# Tuning an antibody Fv against an ArsR-type helix-turn-helix domain

The most distinctive residue of this site is an aspartate in a loop, a negative charge placed directly after a pair of arginines. It belongs to an HTH arsR-type domain-containing protein from Rhodospirillales.

Target: MTEEGTRALSRRTIPRPDAADAELARLARALAHPARVRVLRLLARRDGCIGCDIVADLALAQSTVSEHLRILKAAGLIEGEVDGPRVCYRLRREGLARLKALAAAL

Starting Fv: VH: QVQLVQSGAEVKKPGASVKVSCKASGYTFTSLSMNWVRQAPGQGLEWMGWITLSDGDTNYAQKVQGRVTMTADTSTSTAYMDLRSLRSDDTAVYYCARRDWSKSYSYYGALDVWGQGTTVTVSS VL: DIVMTQTPLSLSVTPGQPASISCKSSQSLVFEFGIIDLYWYLQKPGQPPQLLIYEASKRASGVPDRFSGSGSGTDFTLKISRVEAEDVGIYYCMQDLERSRTFGQGTKVEIK

The two are predicted to dock like this:
């Protein structure tokens, strides 16, 4: 299925799949907090993984950091990795690309 | 504890390739980028690029773009730097260095553990 | 590419006297949240580099308090309040803005 064919079908000729609308809504909801947008910018500009304690110290109250990271991870915009006693996060580029594609098709 | 141990010195002719290895121990190899930095005799440090294994992401310095490939083998915790089409000005000590894993904000950009260096000599 | 320019390239210091090294970047190193992506390294003779200063002004673990960094934007300074014999070597500034790294040319510090 070509990208042009997919867009055309999505917009005009078939019912829009509930899965695609739900996916976009989930991704958009994940970005509906300024702190989460800033986390994505931080992760996009770093090589490798960044620990959650670093994110907490930069911009967010300690008590809300794990919930922000959970929301971004559940949406598939970031991924976690265990390194000894720590968990670190990196940008999931496929997820961000998917968000951009879905938004562009509106 | 955390160690980076590099392969031995190499002597090459112009036009050849060299592949330097960097074996990591004492940390989870895949979570941090491995950076490569070289130093020509009597010269300063020159960053060449990095690789992260968890997503296969790389970034290379413009000066070596197209001639360098950075790879890794997670089963042996070993990073590799392959430099092709060697010239005499590629003569240098080649270091691997990992990105810092720290609680401190500023450390996450730093190169905190370095290998011992690998001397590569390119001469005809 | 962000160009990092160090001055001086060499200096000789009487033991116990201060030393000062300048590093200038071709563009601002201030990033999100006010982070300053500027680092200082020391390479002692025959050794790989070691981290001294991160975020322009913060000492790495185990670095004596005679080392201090300052600056923001494009102009940065490393100071050694009292140079000791173990401080000889080449000092480098480094930036890591935009997922790449560049070093200054280095400043060789020697004891008179």
């Amino acid at each position: 299925m070509t990208e042009e064919g997919t867009r055309a079908l999505s917009r005009r000729t078939i019912p829009r799949p509930d899965a695609a609308d739900a996916e976009l809504a989930r991704l958009a909801r994940a970005l509906a907090h300024p702190a989460r947008v800033r986390v994505l910018r931080l992760l996009a500009r770093r090589d490798g993984c960044i620990g959650c304690d670093i994110v907490a110290d930069l911009a967010l109250a300690q008590s809300t950091v794990s919930e922000h990271l959970r929301i971004l991870k559940a949406a598939g915009l970031i991924e976690g990795e265990v390194d000894g006693p720590r968990v670190c996060y990196r940008l999931r580029r496929e997820g961000l690309a998917r968000l951009k594609a879905l938004a562009a098709a509106l | 504890q955390v160690q980076l141990v590099q392969s031995g010195a190499e002597v090459k002719k112009p036009g050849a390739s060299v592949k330097v290895s960097c074996k990591a121990s004492g940390y989870t190899f895949t979570s941090l980028s491995m950076n490569w930095v070289r130093q020509a005799p009597g010269q300063g440090l020159e960053w060449m690029g990095w690789i992260t294994l968890s997503d296969g992401d790389t970034n290379y310095a413009q000066k070596v773009q197209g001639r360098v490939t950075m790879t890794a083998d997670t089963s042996t915790s070993t990073a590799y730097m392959d430099l092709r089409s060697l010239r005499s000005d590629d003569t240098a000590v080649y270091y691997c260095a990992r990105r810092d894993w720290s609680k401190s904000y500023s450390y996450y950009g730093a190169l905190d553990v370095w290998g011992q260096g690998t001397t590569v000599t390119v001469s005809s | 590419d962000i160009v990092m320019t160090q001055t001086p390239l060499s200096l000789s210091v009487t033991p116990g006297q201060p030393a000062s090294i300048s590093c200038k970047s071709s563009q601002s190193l201030v990033f999100e949240f006010g982070i300053i992506d500027l680092y200082w390294y020391l390479q002692k003779p025959g050794q790989p580099p070691q981290l001294l200063i991160y975020e322009a002004s913060k000492r790495a673990s185990g670095v004596p308090d005679r080392f201090s960094g300052s600056g923001s934007g494009t102009d940065f300074t490393l100071k050694i309040s009292r140079v000791e014999a173990e401080d000889v070597g080449i000092y480098y500034c480094m930036q890591d803005l935009e997922r790449s790294r560049t070093f200054g040319q280095g400043t060789k510090v020697e004891i008179k």

That aspartate is target Asp47. Numbering runs sequentially along each chain rather than following an antibody scheme. Every structure and outcome here came from computational prediction, not from an experiment.

## Round 1

Heavy-chain serine 102 went to proline and serine 104 to glycine. Both CDR-H3 serines had grazed target Ile54, and Ser102 also Arg86. Predicted affinity held level, so neither was kept. Pro102 lay against target Ile50 and Gly51, and the Gly104 backbone hydrogen-bonded to Asp53, but heavy-chain Trp101 left Gly51, perhaps cancelling the gain.

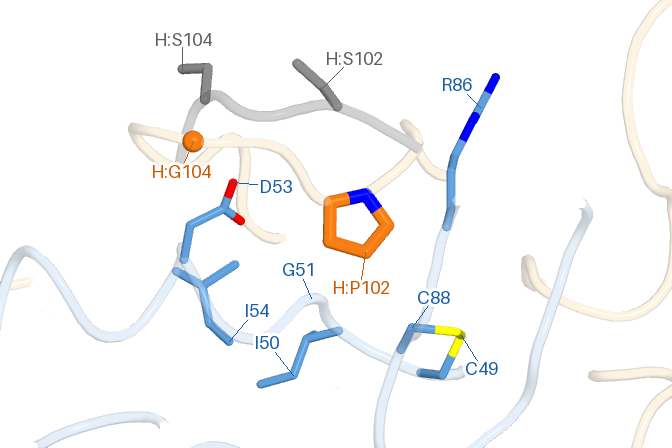
Heavy-chain serine 102 to proline and serine 104 to glycine near target Ile50, Gly51 and Asp53, with old side chains gray, new ones orange and target residues blue. Here and below, any dashes link polar atoms that lie close in one sampled model; the description keeps to bonds found in a majority of the models.

## Round 2

Light-chain aspartate 37, salt-bridged from CDR-L1 to target Arg46, became glutamate. The calculation was indifferent, and aspartate stayed. The longer side chain reached Arg45 as well, but light-chain Asp96 now sat near target Asp47, a possibly offsetting repulsion.

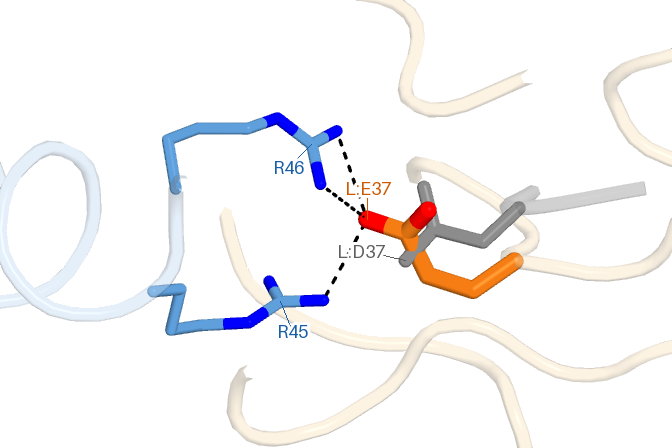
Light-chain aspartate 37 to glutamate, beside target Arg45 and Arg46.

## Round 3

Next came heavy-chain tyrosine 108 to lysine and light-chain leucine 97 to lysine, at positions that brushed target Arg46 and Arg45, respectively. The prediction was a tie, and both were dropped. The lysines made equally marginal contact, probably too little for their charge to matter.

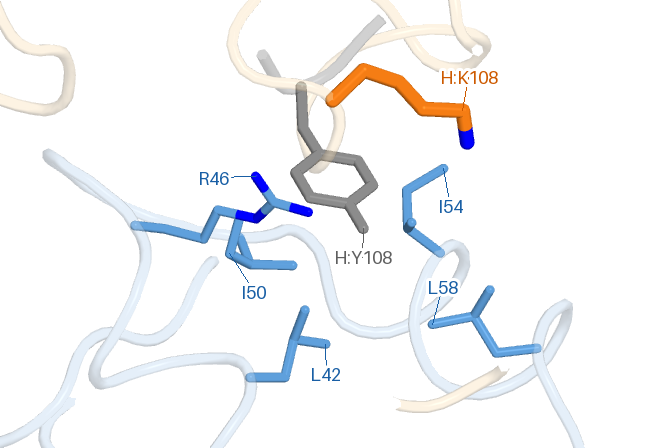
Heavy-chain tyrosine 108 to lysine, with target Arg46, Ile50 and Ile54.

## Round 4

Heavy-chain serine 54, hydrogen-bonded to target Arg90, became glycine, and light-chain aspartate 96, salt-bridged to Arg46, became histidine. The pair came out ahead in the prediction and became the running best. Gly54 made only faint contact. His96 rested against target Arg46, bonded to it through the backbone and hydrogen-bonded to Asp47, as did heavy-chain Asn35. Histidine may suit this mixed-charge loop because it can engage Asp47 without repelling it, though neither change was tested alone.

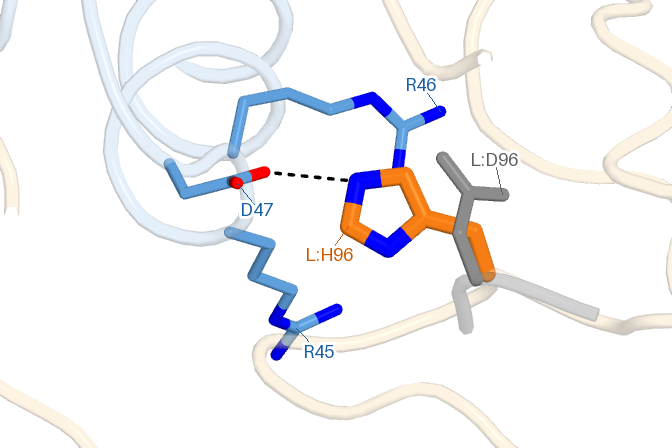
Light-chain aspartate 96 to histidine, facing target Arg46 and Asp47.

## Round 5

Heavy-chain phenylalanine 29, in CDR-H1, had no lasting contact with the target and was changed to leucine. This was predicted to strengthen binding and was carried forward. Leu29 settled against target Glu81 and Asp83, while heavy-chain Thr30 and Ser31 gained backbone hydrogen bonds to Glu81. The smaller side chain probably let the loop seat along the target's strand.

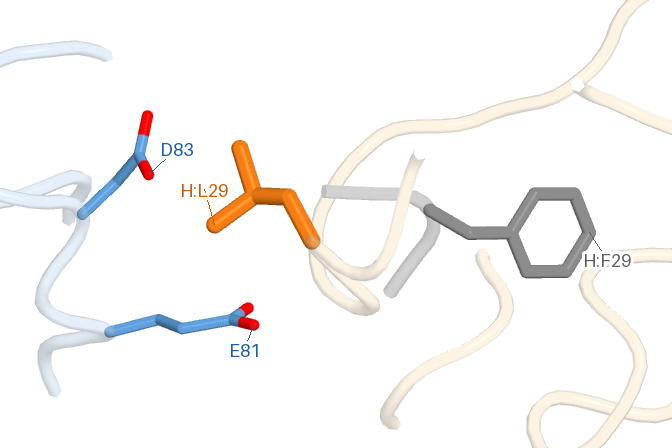
Heavy-chain phenylalanine 29 to leucine near target Glu81 and Asp83, with the old binder laid onto the new pose.

## Round 6

Heavy-chain aspartate 57 and light-chain aspartate 37, salt-bridged to target Arg93 and Arg46 respectively, each became glutamate. Predicted affinity was essentially unchanged, and the running best stood. Glu37 kept its bridge, while Glu57 merely leaned on Arg93. Extra reach apparently offered nothing.

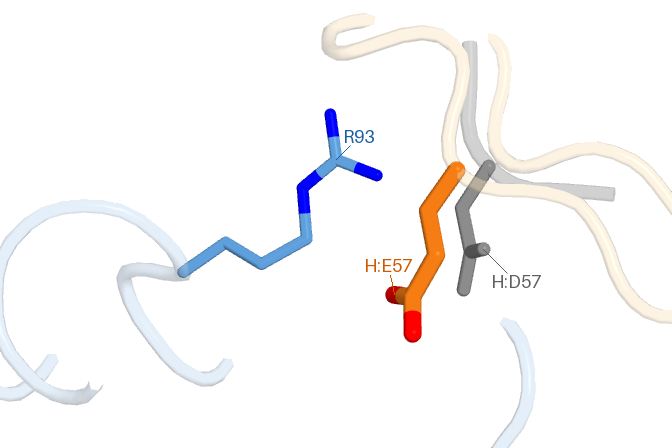
Heavy-chain aspartate 57 to glutamate, beside target Arg93.

## Round 7

Heavy-chain leucine 29, lying against target Glu81 and Asp83, went to tyrosine, and light-chain aspartate 37, paired with Arg46, went to histidine. The calculation strongly disfavored the combination, which was discarded. Tyr29 hydrogen-bonded to Asp83 but left Glu81, His37 reduced the salt bridge to a hydrogen bond, and heavy-chain Trp101 lost its backbone bond to target Arg86. The returning aromatic bulk, the missing charge or both could have been responsible.

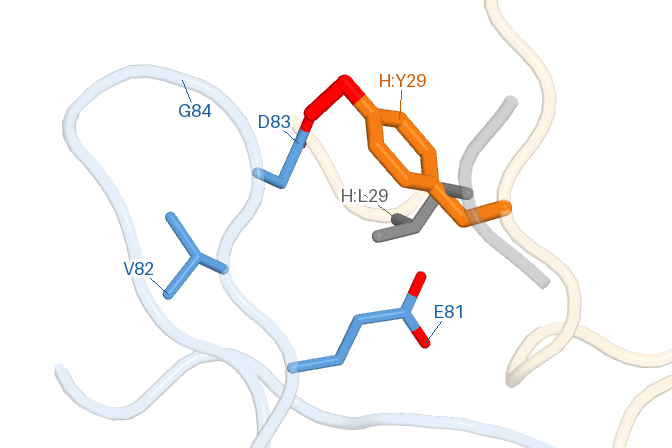
Heavy-chain leucine 29 to tyrosine, along target Glu81 to Gly84.

## Round 8

Heavy-chain glycine 54, just within reach of target Arg90, reverted to serine, and heavy-chain arginine 99, hydrogen-bonded to the target Cys49 backbone, became proline. The variant drew level in the prediction and was not adopted. Ser54 regained its Arg90 bond, while Pro99 lost touch with the target. Either the effects cancelled or neither mattered much.

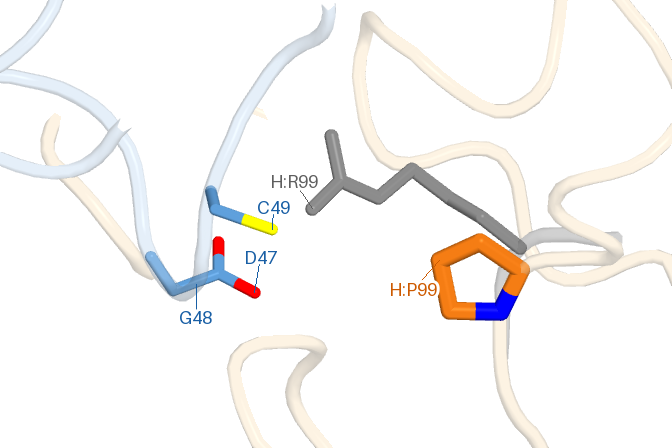
Heavy-chain arginine 99 to proline, near target Asp47, Gly48 and Cys49.

## Round 9

The heavy chain took serine 31 to glutamate, threonine 52 to aspartate and serine 104 to asparagine. Ser31 had hydrogen-bonded to target Cys49, Glu81 and Arg90, while Thr52 skimmed Gly48 and Ser104 skimmed Ile54. Predicted affinity decreased, and the set was rejected. Asp52 formed a salt bridge with Arg90 and Asn104 made no lasting contact. Glu31, however, sat close to target Glu81, which lost its contacts with heavy-chain Leu29 and Thr30. Repulsion there is a plausible cause.

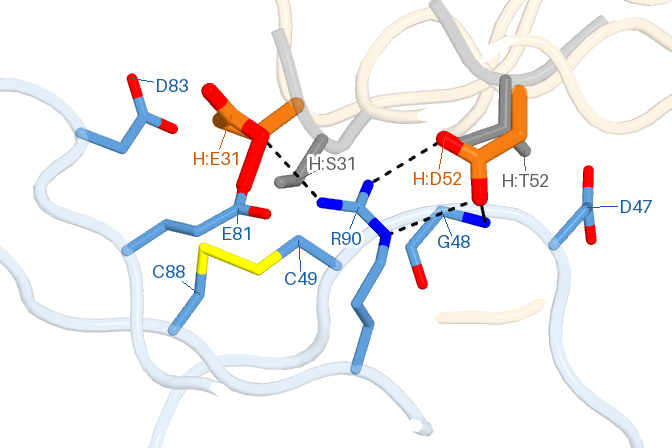
Heavy-chain serine 31 to glutamate and threonine 52 to aspartate, with target Gly48, Glu81 and Arg90.

## Round 10

Heavy-chain serine 106, in glancing contact with target Ile54, became tyrosine. It came out behind in the prediction, so serine remained. The ring lay on target Gly51, which heavy-chain Trp101 vacated. Competition is possible, but Trp101 had also left Gly51 in round 1 without a net penalty.

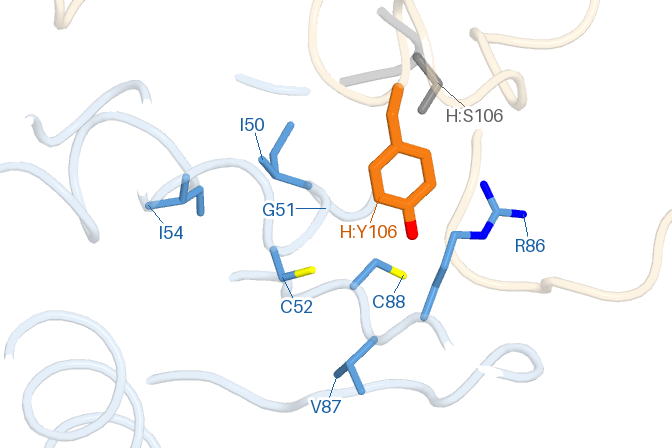
Heavy-chain serine 106 to tyrosine, near target Gly51 and Ile54.

## Round 11

The heavy-chain changes were threonine 52 to isoleucine, tyrosine 108 to aspartate and aspartate 112 to alanine. Thr52 had grazed target Gly48, Tyr108 had rested on Leu58, and Asp112 had no stable contact. Together they were predicted to stabilize the complex, giving a new running best.

Ile52 lay against target Arg90, and heavy-chain Asp57 switched its salt bridge from Arg93 to Arg90. Asp108 nestled against target Arg46 and Ile50 despite the like charge of nearby Asp47, while Ala112 stayed off the interface. A better fit around these arginines may explain the gain, but no single change can be credited.

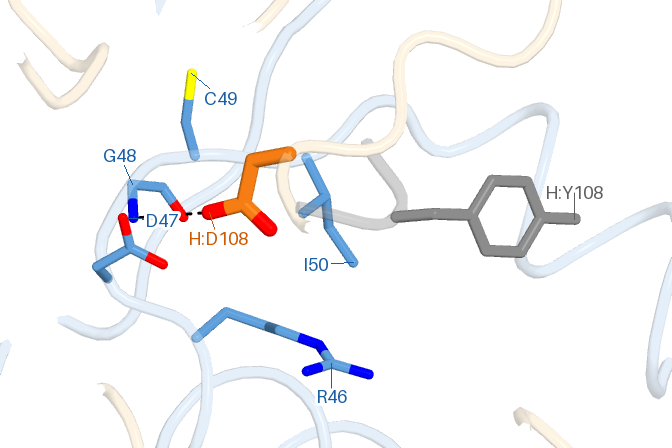
Heavy-chain tyrosine 108 to aspartate near target Arg46, Asp47 and Ile50, with the old binder laid onto the new pose.

## Round 12

Heavy-chain isoleucine 52 became tyrosine, heavy-chain serine 106 arginine, and light-chain glutamate 98 aspartate. Ile52 had leaned on target Arg90, Ser106 now had no lasting contact, and Glu98 brushed Arg45. The trio was predicted to weaken binding and was set aside. Tyr52 touched target Gly48 and Arg90, Arg106 bridged to target Asp57, and Asp98 bridged to Arg45. Yet heavy-chain Leu29, Thr30 and Trp101 each lost a contact, suggesting that the added bulk shifted the heavy chain.

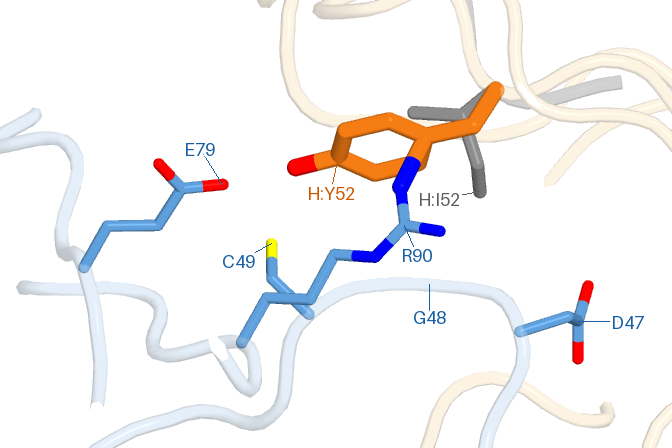
Heavy-chain isoleucine 52 to tyrosine, beside target Gly48 and Arg90.

## Round 13

Heavy-chain serine 106 to tyrosine was tried again, now from a position clear of the target. The calculation showed no preference, and serine stayed. This time the ring only grazed target Ile54, and heavy-chain Trp101 held on to Gly51. The effect of tyrosine here seems to depend on its surroundings.

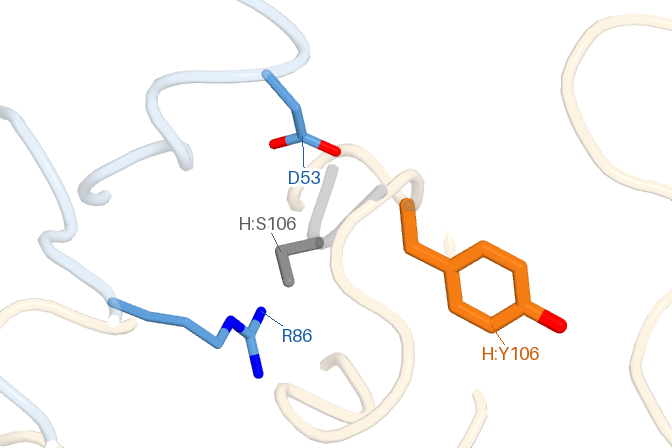
Heavy-chain serine 106 to tyrosine, with target Asp53 and Arg86.

## Round 14

Heavy-chain tyrosine 107 went to glycine, light-chain phenylalanine 31 to glutamine, and light-chain glutamate 98 to tryptophan. Tyr107 had covered target Ile50 and Ile54, Phe31 had lain against Leu42 and Arg45, and Glu98 had skimmed Arg45. Predicted affinity stayed about the same, so none was retained. Gly107 lost contact, but target Arg45 gained a hydrogen bond from Gln31, packing from Trp98 and a salt bridge from light-chain Glu32, which may have compensated.

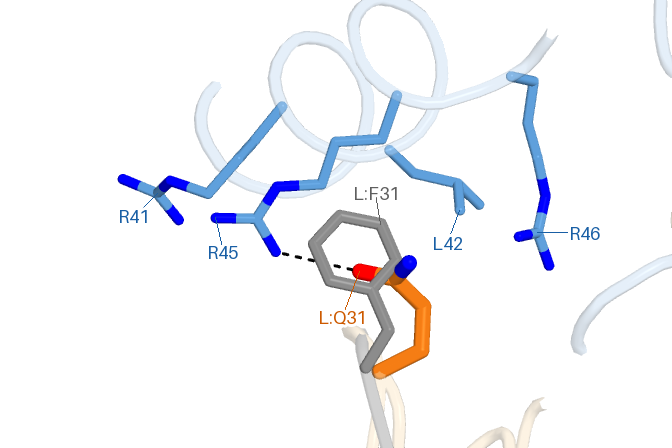
Light-chain phenylalanine 31 to glutamine, against target Leu42 and Arg45.

## Round 15

Heavy-chain serine 31 became valine, heavy-chain serine 106 leucine, and light-chain arginine 101 isoleucine. Ser31 had hydrogen-bonded to target Cys49 and Glu81, Ser106 was out of contact, and Arg101 was salt-bridged to Asp47. The calculation disfavored this set, leaving the running best in place. Val31 kept the backbone bonds but had no hydroxyl for Glu81, and neither Leu106 nor Ile101 engaged the target. Losing polar partners for Glu81 and Asp47 probably outweighed valine's extra packing.

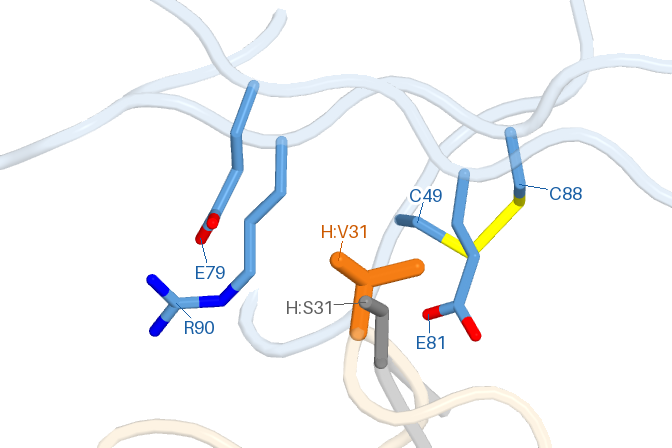
Heavy-chain serine 31 to valine, among target Cys49, Glu81 and Arg90.

## Round 16

Heavy-chain leucine 29, nestled against target Glu81, Asp83 and Cys88, became glutamine. The change was predicted to destabilize the complex and was not kept. Gln29 only skimmed the acids and lost Cys88. With phenylalanine also behind leucine, this spot appears to prefer a medium-sized aliphatic side chain.

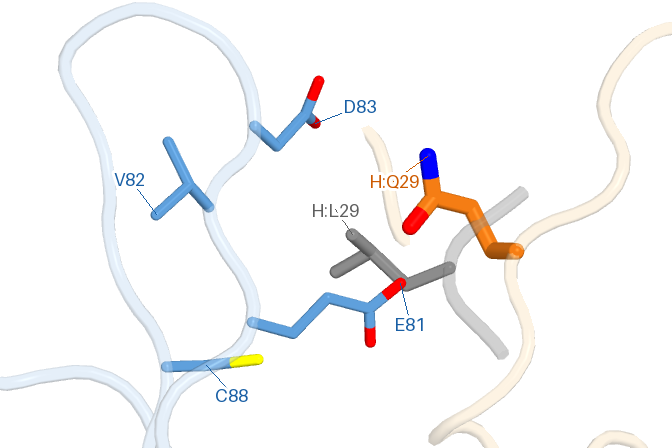
Heavy-chain leucine 29 to glutamine, with target Glu81, Asp83 and Cys88.

## The resulting design

The overall best came from round 11, carrying heavy-chain Leu29, Ile52, Gly54, Asp108 and Ala112, plus light-chain His96. It came out far ahead of the start in the prediction, with moderate confidence in the modelled interface.

Final Fv: VH: QVQLVQSGAEVKKPGASVKVSCKASGYTLTSLSMNWVRQAPGQGLEWMGWIILGDGDTNYAQKVQGRVTMTADTSTSTAYMDLRSLRSDDTAVYYCARRDWSKSYSYDGALAVWGQGTTVTVSS VL: DIVMTQTPLSLSVTPGQPASISCKSSQSLVFEFGIIDLYWYLQKPGQPPQLLIYEASKRASGVPDRFSGSGSGTDFTLKISRVEAEDVGIYYCMQHLERSRTFGQGTKVEIK

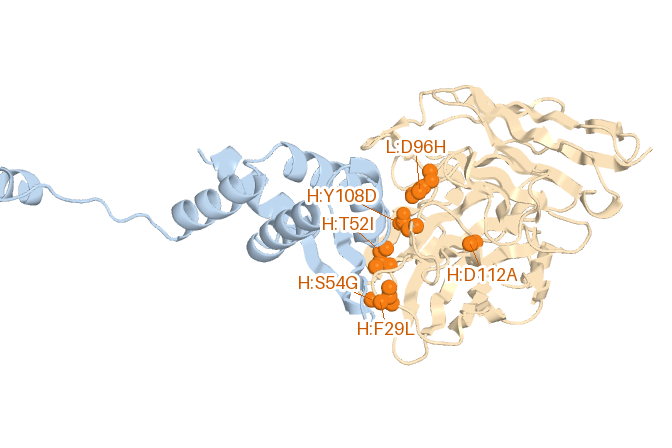
The whole final complex, with the target pale blue, the binder pale orange and side chains that differ from the start as orange spheres.

## What this target wants

Along the target's Glu81 to Cys88 stretch, the predictions favor close-fitting CDR-H1 residues. The clearest preference is leucine at heavy-chain position 29, alongside the hydroxyls of Thr30 and Ser31 for target Glu81. Heavy-chain Trp101 covers target Gly51, Arg86 and Cys88.

At target Asp47, the favored design offers polar partners: heavy-chain Ser33, light-chain His96 and light-chain Arg101. It meets the arginines with acids, using light-chain Glu32 for Arg38 and Arg41, light-chain Asp37 for Arg46, and heavy-chain Asp55 and Asp57 for Arg90, where heavy-chain Ile52 adds nonpolar contact. Aromatic side chains cover target Leu42, Ile50, Ile54 and Leu58.

The predictions argue against aromatic or polar replacements at heavy-chain position 29, and larger residues at heavy-chain 106 never brought a gain. More tentatively, since these came in combinations, they discourage an acid beside target Glu81 and removing the charged partners of Arg46 or Asp47. New salt bridges did not reliably increase predicted affinity, especially when CDR-H1 lost its seat on the strand.